How can a small binder hold on to a surface that is part oil and part charge? The target here is a STAS domain-containing protein from Pseudomonadota, and its largely helical site sets leucines, alanines and two aromatic rings beside arginines and acidic residues. A partner has to cover the nonpolar parts without stranding the charged ones. Every structure here is a computer model, and every statement about binding rests on a calculated assessment of that model rather than an experiment.

Target sequence: MSQDAPRSWRPTTQLTFETAGEMRDAARRAVAEGARRIDLSEVPQADSAGLALLLDVCREAKRQKQSIDIVGLPDGLTSLADLYGVSDLLPLADSASA

Starting binder, 89 residues: SSKAEEIIDEGKEYLEKFEKGEISKEEFAKIIDKQLEILKERKESEEPNFTREDAIAYWFLKLIAYGAAKDNPKLFELAKDTLEILLDN

Backbone model:
Amino acid sequence: MSQDAPRSWRPTTQLTFETAGEMRDAARRAVAEGARRIDLSEVPQADSAGLALLLDVCREAKRQKQSIDIVGLPDGLTSLADLYGVSDLLPLADSASA
Amino acid sequence: SSKAEEIIDEGKEYLEKFEKGEISKEEFAKIIDKQLEILKERKESEEPNFTREDAIAYWFLKLIAYGAAKDNPKLFELAKDTLEILLDN
């Protein structure tokens, strides 16, 4: 159970122009260490740099042959992803746990 | 659109010049702001001419403009990598 349980990367700071560079490094490290989930439920706000971060990290996970999903996507990022036509590139969890 | 593609290509070219120190922060900002105004006018048009490619261009220019204004080159790397993702899809 514990060794097979999904690992999560769960930031608690904003995902914005100010933070996205450092947060990308943290997220990529988490994926390299086995994270299967990006949990955004504690992120207070996000902007288009945050969206870019998520797209980058999801592609990096795919390049490493790792599955990953996203829970707790902030409403602002949903709107931005729709604007840019990339909603289908975000692997959102679609179960009741979301 | 071919206009959005031109804007993206110019943005990449000027970012390279800025990173090499060939143009100043003020010169870079003026160039990128001019391109952003073109896209803003297209978005605000009564005709629905604002394409997905226009939105990608707007996003890219905003990210590199902010990165230059705040001396944050990690945003340039993020912008370039994510542009590849968006243009491939």

The binder meets the target mainly through its third and fourth helices. Each design adds substitutions to the baseline, the best binder so far, and is compared with it.

What do R52F, E77R and D81G do to the starting binder? Its Arg52 lies against the target's Tyr84 and hydrogen-bonds to that residue's backbone. Its Glu77 grazes the target's Arg24, while its Asp81 forms a salt bridge with Arg24 and sits near the like-charged Asp56.

Prediction: The set is expected to hurt badly, and no reliable complex emerges. Losing the hydrogen bond and placing positive charge near Arg24 are both plausible causes.

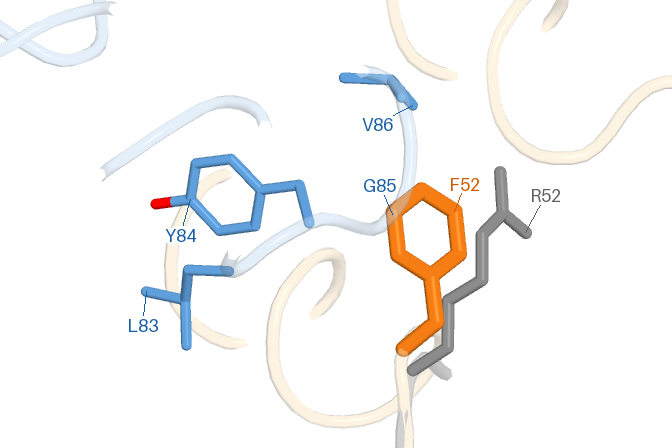
R52F, overlaid on the baseline pose near the target's Tyr84 and Gly85, with the old side chain gray, the new one orange and target residues blue. In every panel, a dashed line is a polar contact in that particular model; only those that persist from model to model count as bonds in the text.

How does the binder respond to Y66W, L78N and L86M? Tyr66 rests on the target's Phe17, Leu78 on its Ala20, Ala52 and Asp56, and Leu86 on its Leu55 and Val86.

Prediction: These are expected to hurt severely, leaving the placement uncertain. A polar asparagine may suit the two target alanines poorly, though the other substitutions could contribute.

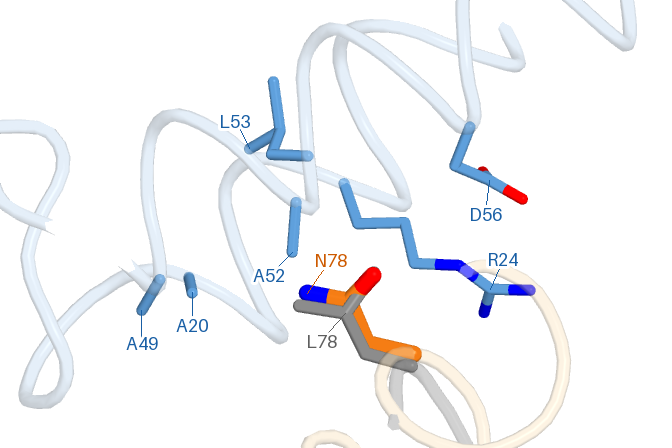
L78N beside the target's Ala20, Ala52 and Asp56.

What about Y66L, K74N and L75S? The binder's Tyr66 covers the target's Phe17, its Lys74 lies over Gly21 and pairs with Asp25, and its Leu75 brushes Phe17, Ala20 and Gly21.

Prediction: This design is expected to hurt. Leu66 still meets Phe17 and Asn74 still meets Gly21, but Ser75 only skims Gly21. The lost salt bridge to Asp25 may matter, even though the binder's Asp81 gains one with the target's Arg28.

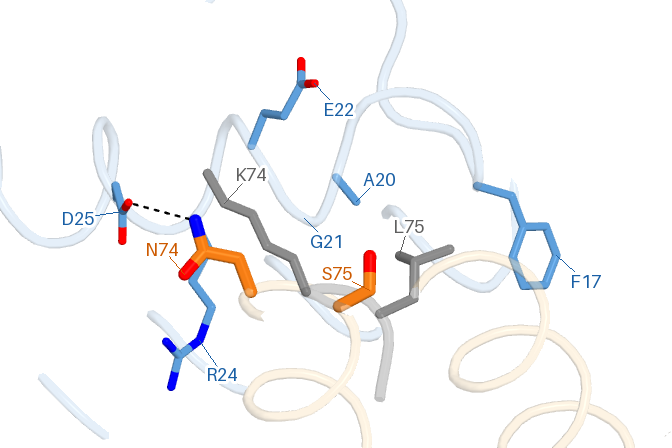
K74N and L75S near the target's Phe17, Gly21 and Asp25.

Where do D81S, E84Q and I85W lead? The binder's Asp81 and Glu84 pair with the target's Arg24 and Arg59 respectively, and its Ile85 leans on Leu55 and Arg59.

Prediction: Little difference is expected, so the baseline stays. Ser81 hydrogen-bonds to the target's Asp56 and, through backbone, to Arg59. Gln84 finds no lasting partner, while Trp85 keeps the isoleucine's contacts and reaches the target's Leu89. Added packing and relief of repulsion near Asp56 may offset the lost salt bridges.

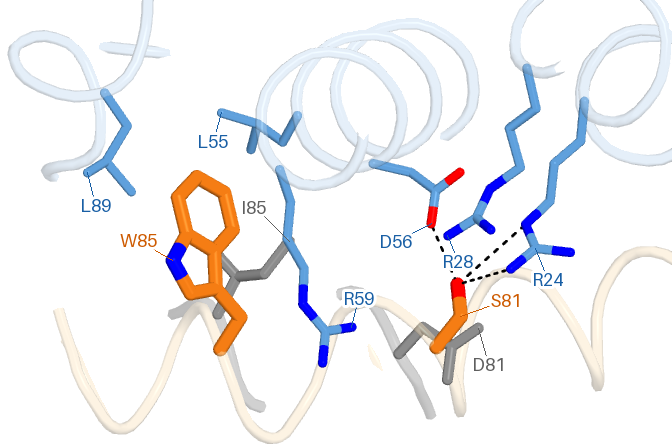
D81S and I85W among the target's Arg24, Leu55, Asp56, Arg59 and Leu89.

What follows from K62Y, Y66I and N89L? The binder's Lys62 grazes the target's Phe17, its Tyr66 sits against that ring, and its terminal Asn89 meets the target's Leu89.

Prediction: Together they are expected to hurt. Tyr62 only brushes the target's Ser48, Ile66 stays on Phe17, and the binder's new Leu89 makes no consistent contact. Phe17 may prefer a tyrosine partner, but no single substitution can be blamed.

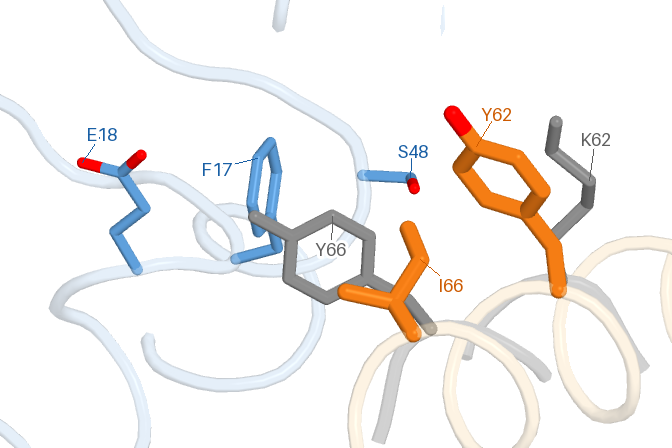
Y66I and K62Y near the target's Phe17, Glu18 and Ser48.

How do I56N, L75A and L86V fare? The binder's Ile56 lightly contacts the target's Tyr84, its Leu75 skims Phe17, Ala20 and Gly21, and its Leu86 meets Leu55 and Val86.

Prediction: The combination is expected to hurt greatly, with no dependable binding arrangement. The modest original contacts do not explain so large a loss; the binder's own helix packing may be disturbed.

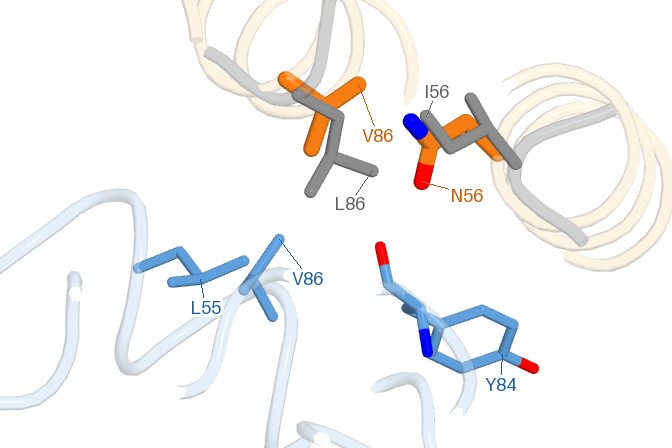
L86V and I56N near the target's Leu55, Tyr84 and Val86.

What happens with L63V, L75I and I85R? The binder's Leu63 presses on the target's Phe17, its Leu75 lies at the fringe of that contact, and its Ile85 rests on Leu55 and Arg59.

Prediction: They are expected to hurt substantially, and the model cannot settle on a complex. Arg85 would bring positive charge beside the target's Arg59, and beta-branched valine and isoleucine may suit the helices less well than leucine.

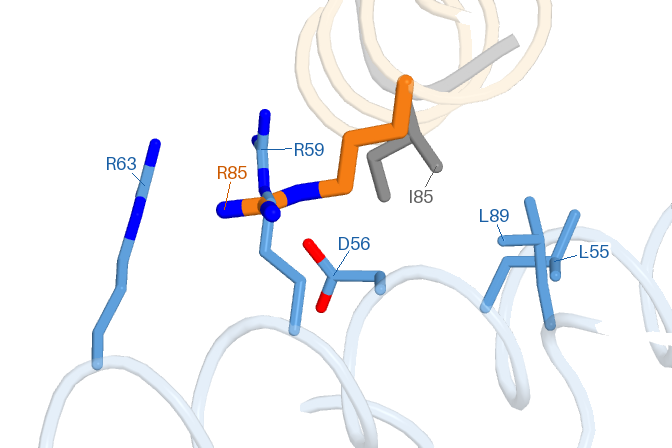
I85R, overlaid on the baseline pose near the target's Leu55, Asp56 and Arg59.

And L78Y, D81R and I85R? The binder's Leu78 covers the target's Ala20, Ala52 and Asp56, its Asp81 pairs with Arg24, and its Ile85 contacts Leu55 and Arg59.

Prediction: This set is also expected to hurt badly and yields no trustworthy pose. The new arginines probably repel the target's own, and tyrosine may be too bulky for the leucine's place.

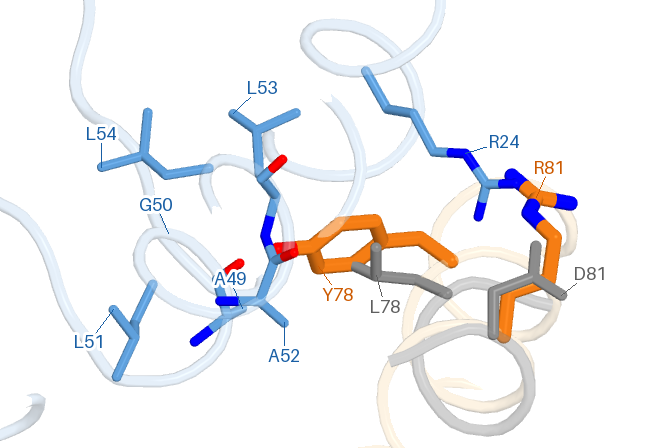
L78Y and D81R, overlaid on the baseline pose near the target's Arg24, Ala52 and Leu53.

What comes of A55G, L78Q and E84I? The binder's Ala55 touches the target's Tyr84, its Leu78 spans Ala20, Ala52 and Asp56, and its Glu84 pairs with Arg59.

Prediction: Expect these to hurt heavily, with the docking left unresolved. Glycine can loosen a helix, glutamine makes a nonpolar contact polar, and isoleucine cannot form a salt bridge, so any could contribute.

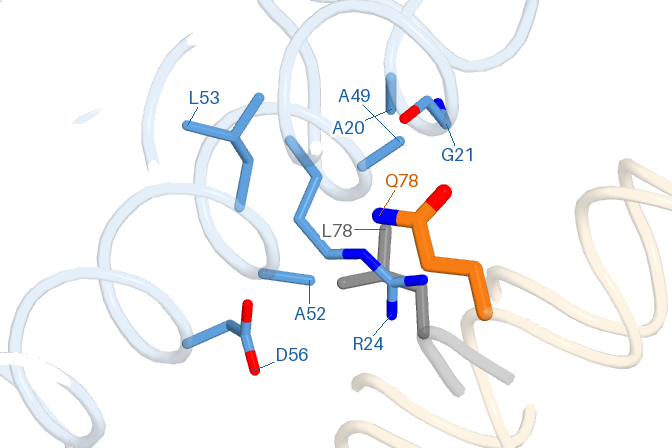
L78Q near the target's Ala20, Ala52 and Asp56.

What does L63M do alone? The binder's Leu63 lies against the target's Phe17.

Prediction: It is expected to help, and this design becomes the baseline. Met63 keeps Phe17 and also reaches the target's Ala49, probably because its longer, flexible chain fits between them. Elsewhere, the binder's Lys74 gains contact with the target's Glu22, and its Leu78 with Leu53.

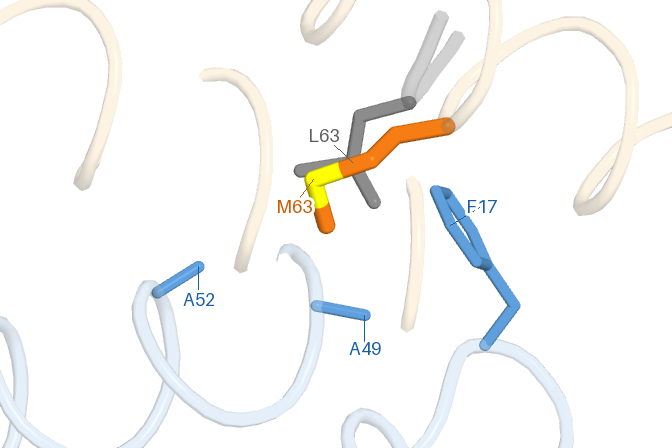
L63M beside the target's Phe17, Ala49 and Ala52.

How do M63L, Y66E and L75M affect this baseline? The binder's Met63 meets the target's Phe17 and Ala49, its Tyr66 covers Phe17 and Glu18, and its Leu75 grazes Phe17 and Gly21.

Prediction: They are expected to hurt considerably. Leu63 loses Ala49, Met75 settles against Gly21, and Glu66 scarcely reaches Phe17 or Glu18. Trading a ring for a negative charge beside the target's Glu18 is a likely cause.

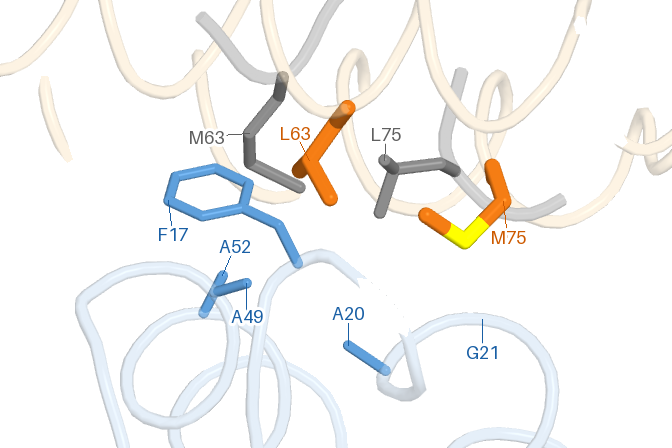
M63L and L75M near the target's Phe17, Gly21 and Ala49.

What does L75M contribute by itself? The binder's Leu75 makes only glancing contact with the target's Phe17 and Gly21.

Prediction: It is expected to be roughly neutral and is not kept. Met75 lies more fully against both residues, while the binder's Ala55 loses the target's Leu83. This points toward the other substitutions as the source of the preceding loss.

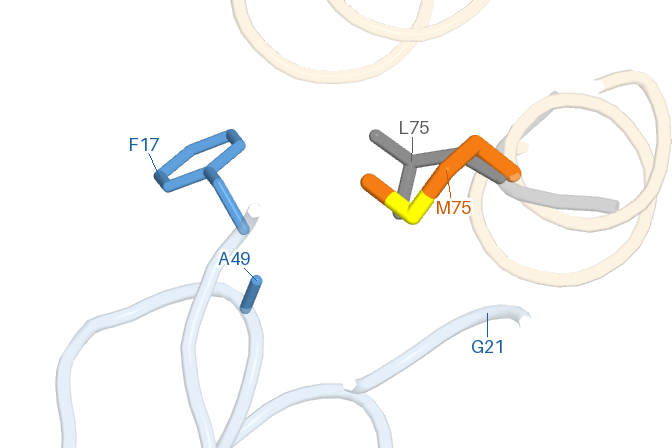
L75M near the target's Phe17, Gly21 and Ala49.

What is the effect of L78Q alone? In this baseline, the binder's Leu78 nestles against the target's Ala20, Ala52, Leu53 and Asp56.

Prediction: This one substitution is expected to hurt severely, and no credible complex forms. The patch probably needs a nonpolar side chain of moderate size, which would also fit the results for designs carrying asparagine or tyrosine here.

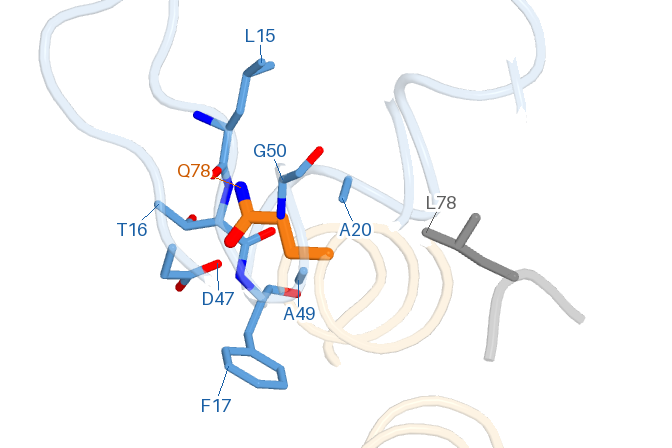
L78Q, overlaid on the baseline pose near the target's Phe17, Ala20 and Ala49.

How does R52Y compare? The binder's Arg52 both lies along the target's Tyr84 and hydrogen-bonds to its backbone.

Prediction: Tyrosine is expected to hurt a great deal. It keeps the packing but loses the hydrogen bond, and the binder's Glu84 loses its salt bridge to the target's Arg59. Arginine's long reach to the backbone seems important, consistent with the earlier phenylalanine design.

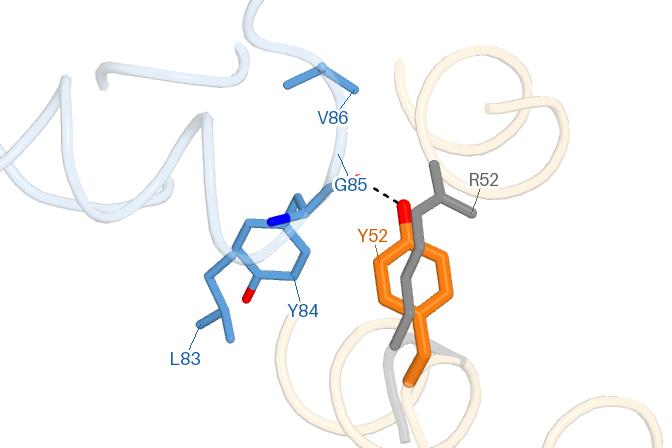
R52Y near the target's Leu83, Tyr84 and Gly85.

What about T82Y? The binder's Thr82 sits on the target's Ala52 and hydrogen-bonds to its backbone.

Prediction: The substitution is expected to hurt. Tyr82 stays against Ala52 and hydrogen-bonds to the target's Tyr84 instead, but the binder's Trp59 loses contact with Ala52. The larger ring may crowd its neighbors.

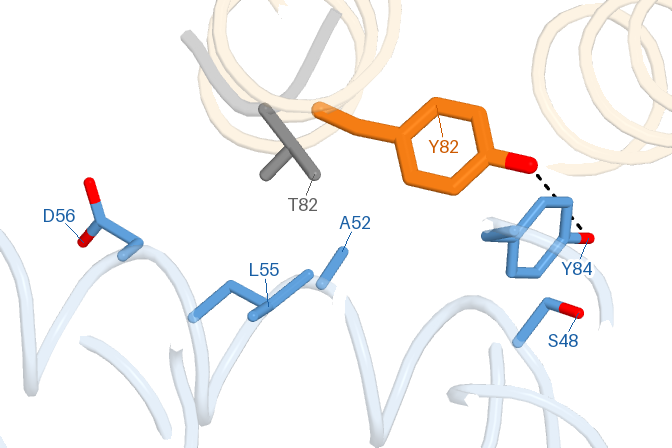
T82Y among the target's Ser48, Ala52, Leu55 and Tyr84.

What results from M63L, L75M and L86A? The binder's Met63 contacts the target's Phe17 and Ala49, its Leu75 brushes Phe17 and Gly21, and its Leu86 rests on Tyr84 and Val86.

Prediction: The trio is expected to help, and all three substitutions enter the baseline. Leu63 now reaches both Phe17 and Ala49, Met75 lies on Phe17, and Ala86 only grazes Val86. The binder's Trp59 gains the target's Leu51 and Leu55, and its Asp81 pairs with Arg28, although its Leu78 loses Leu53 and Asp56 and its Thr82 loses the backbone hydrogen bond. The smaller alanine may let the tryptophan settle deeper, but L86A is never tested alone.

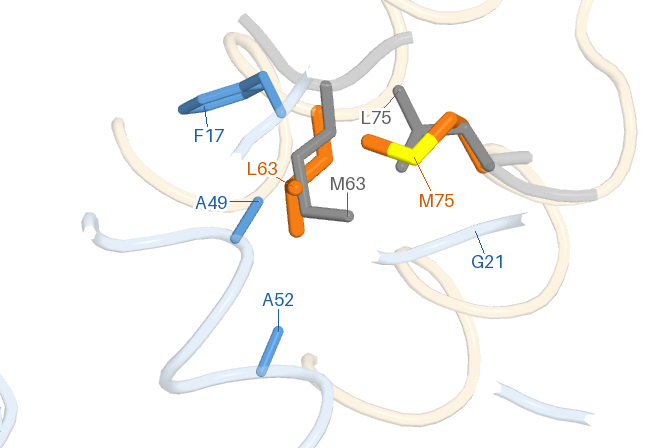
M63L and L75M near the target's Phe17, Ala49 and Ala52.

What do W59Y, K74T and E77A bring? The binder's Trp59 contacts the target's Ser48, Leu51, Ala52, Leu55 and Tyr84, and hydrogen-bonds to the Ser48 backbone. Its Lys74 lies over Gly21 and pairs with Glu22 and Asp25, and its Glu77 makes a backbone hydrogen bond with Arg24.

Prediction: This design is expected to hurt sharply. Tyr59 adds a hydrogen bond to the Ala52 backbone but loses Leu55, while Thr74 and Ala77 hold no stable contacts. The binder's Arg52 also loses its hydrogen bond, and its Lys62 and Leu63 leave the target's Phe17. Reduced packing and lost charge pairing probably both count.

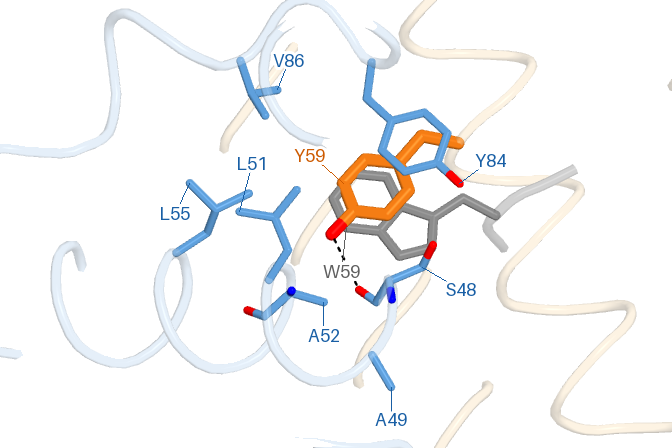
W59Y among the target's Ser48, Leu51, Ala52, Leu55 and Tyr84.

The best design overall is the one made by M63L, L75M and L86A. Because position 63 returns to leucine, it differs from the start only by L75M and L86A. It is predicted to bind far better than the start, with a confidently modelled interface.

Final sequence: SSKAEEIIDEGKEYLEKFEKGEISKEEFAKIIDKQLEILKERKESEEPNFTREDAIAYWFLKLIAYGAAKDNPKMFELAKDTLEIALDN

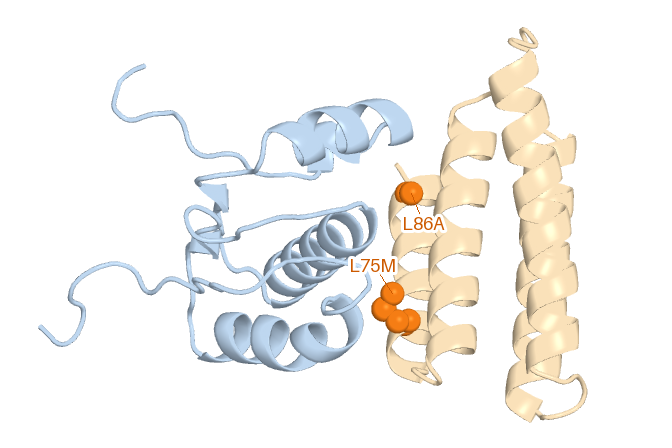
The final complex, with the target pale blue, the binder pale orange and side chains that differ from the start as orange spheres.

For this target, the predictions favor a well-fitted nonpolar center with matching charges around it. Single substitutions give the firmest guidance: the binder should keep leucine at 78 against the target's Ala20 and Ala52, arginine at 52 to reach the Tyr84 backbone, and a compact threonine at 82. Combined substitutions suggest keeping tryptophan at 59 against the target's Leu51, Leu55 and Tyr84, with alanine at 86 in this setting, and surrounding the target's Phe17 with tyrosine at 66 and leucine or methionine at 63 and 75.

At the rim, the models favor the binder's Lys74 facing the target's Glu22 and Asp25, and a nonpolar residue at 85 over Leu55. Acids at 81 and 84 complement the target's arginines, though neutral polar residues are tolerated alongside Trp85. The predictions argue against polar or bulky residues at binder position 78, aromatic rings at 52 or 82 and, less certainly, negative charge at 66 or added positive charge near the target's Arg24 and Arg59.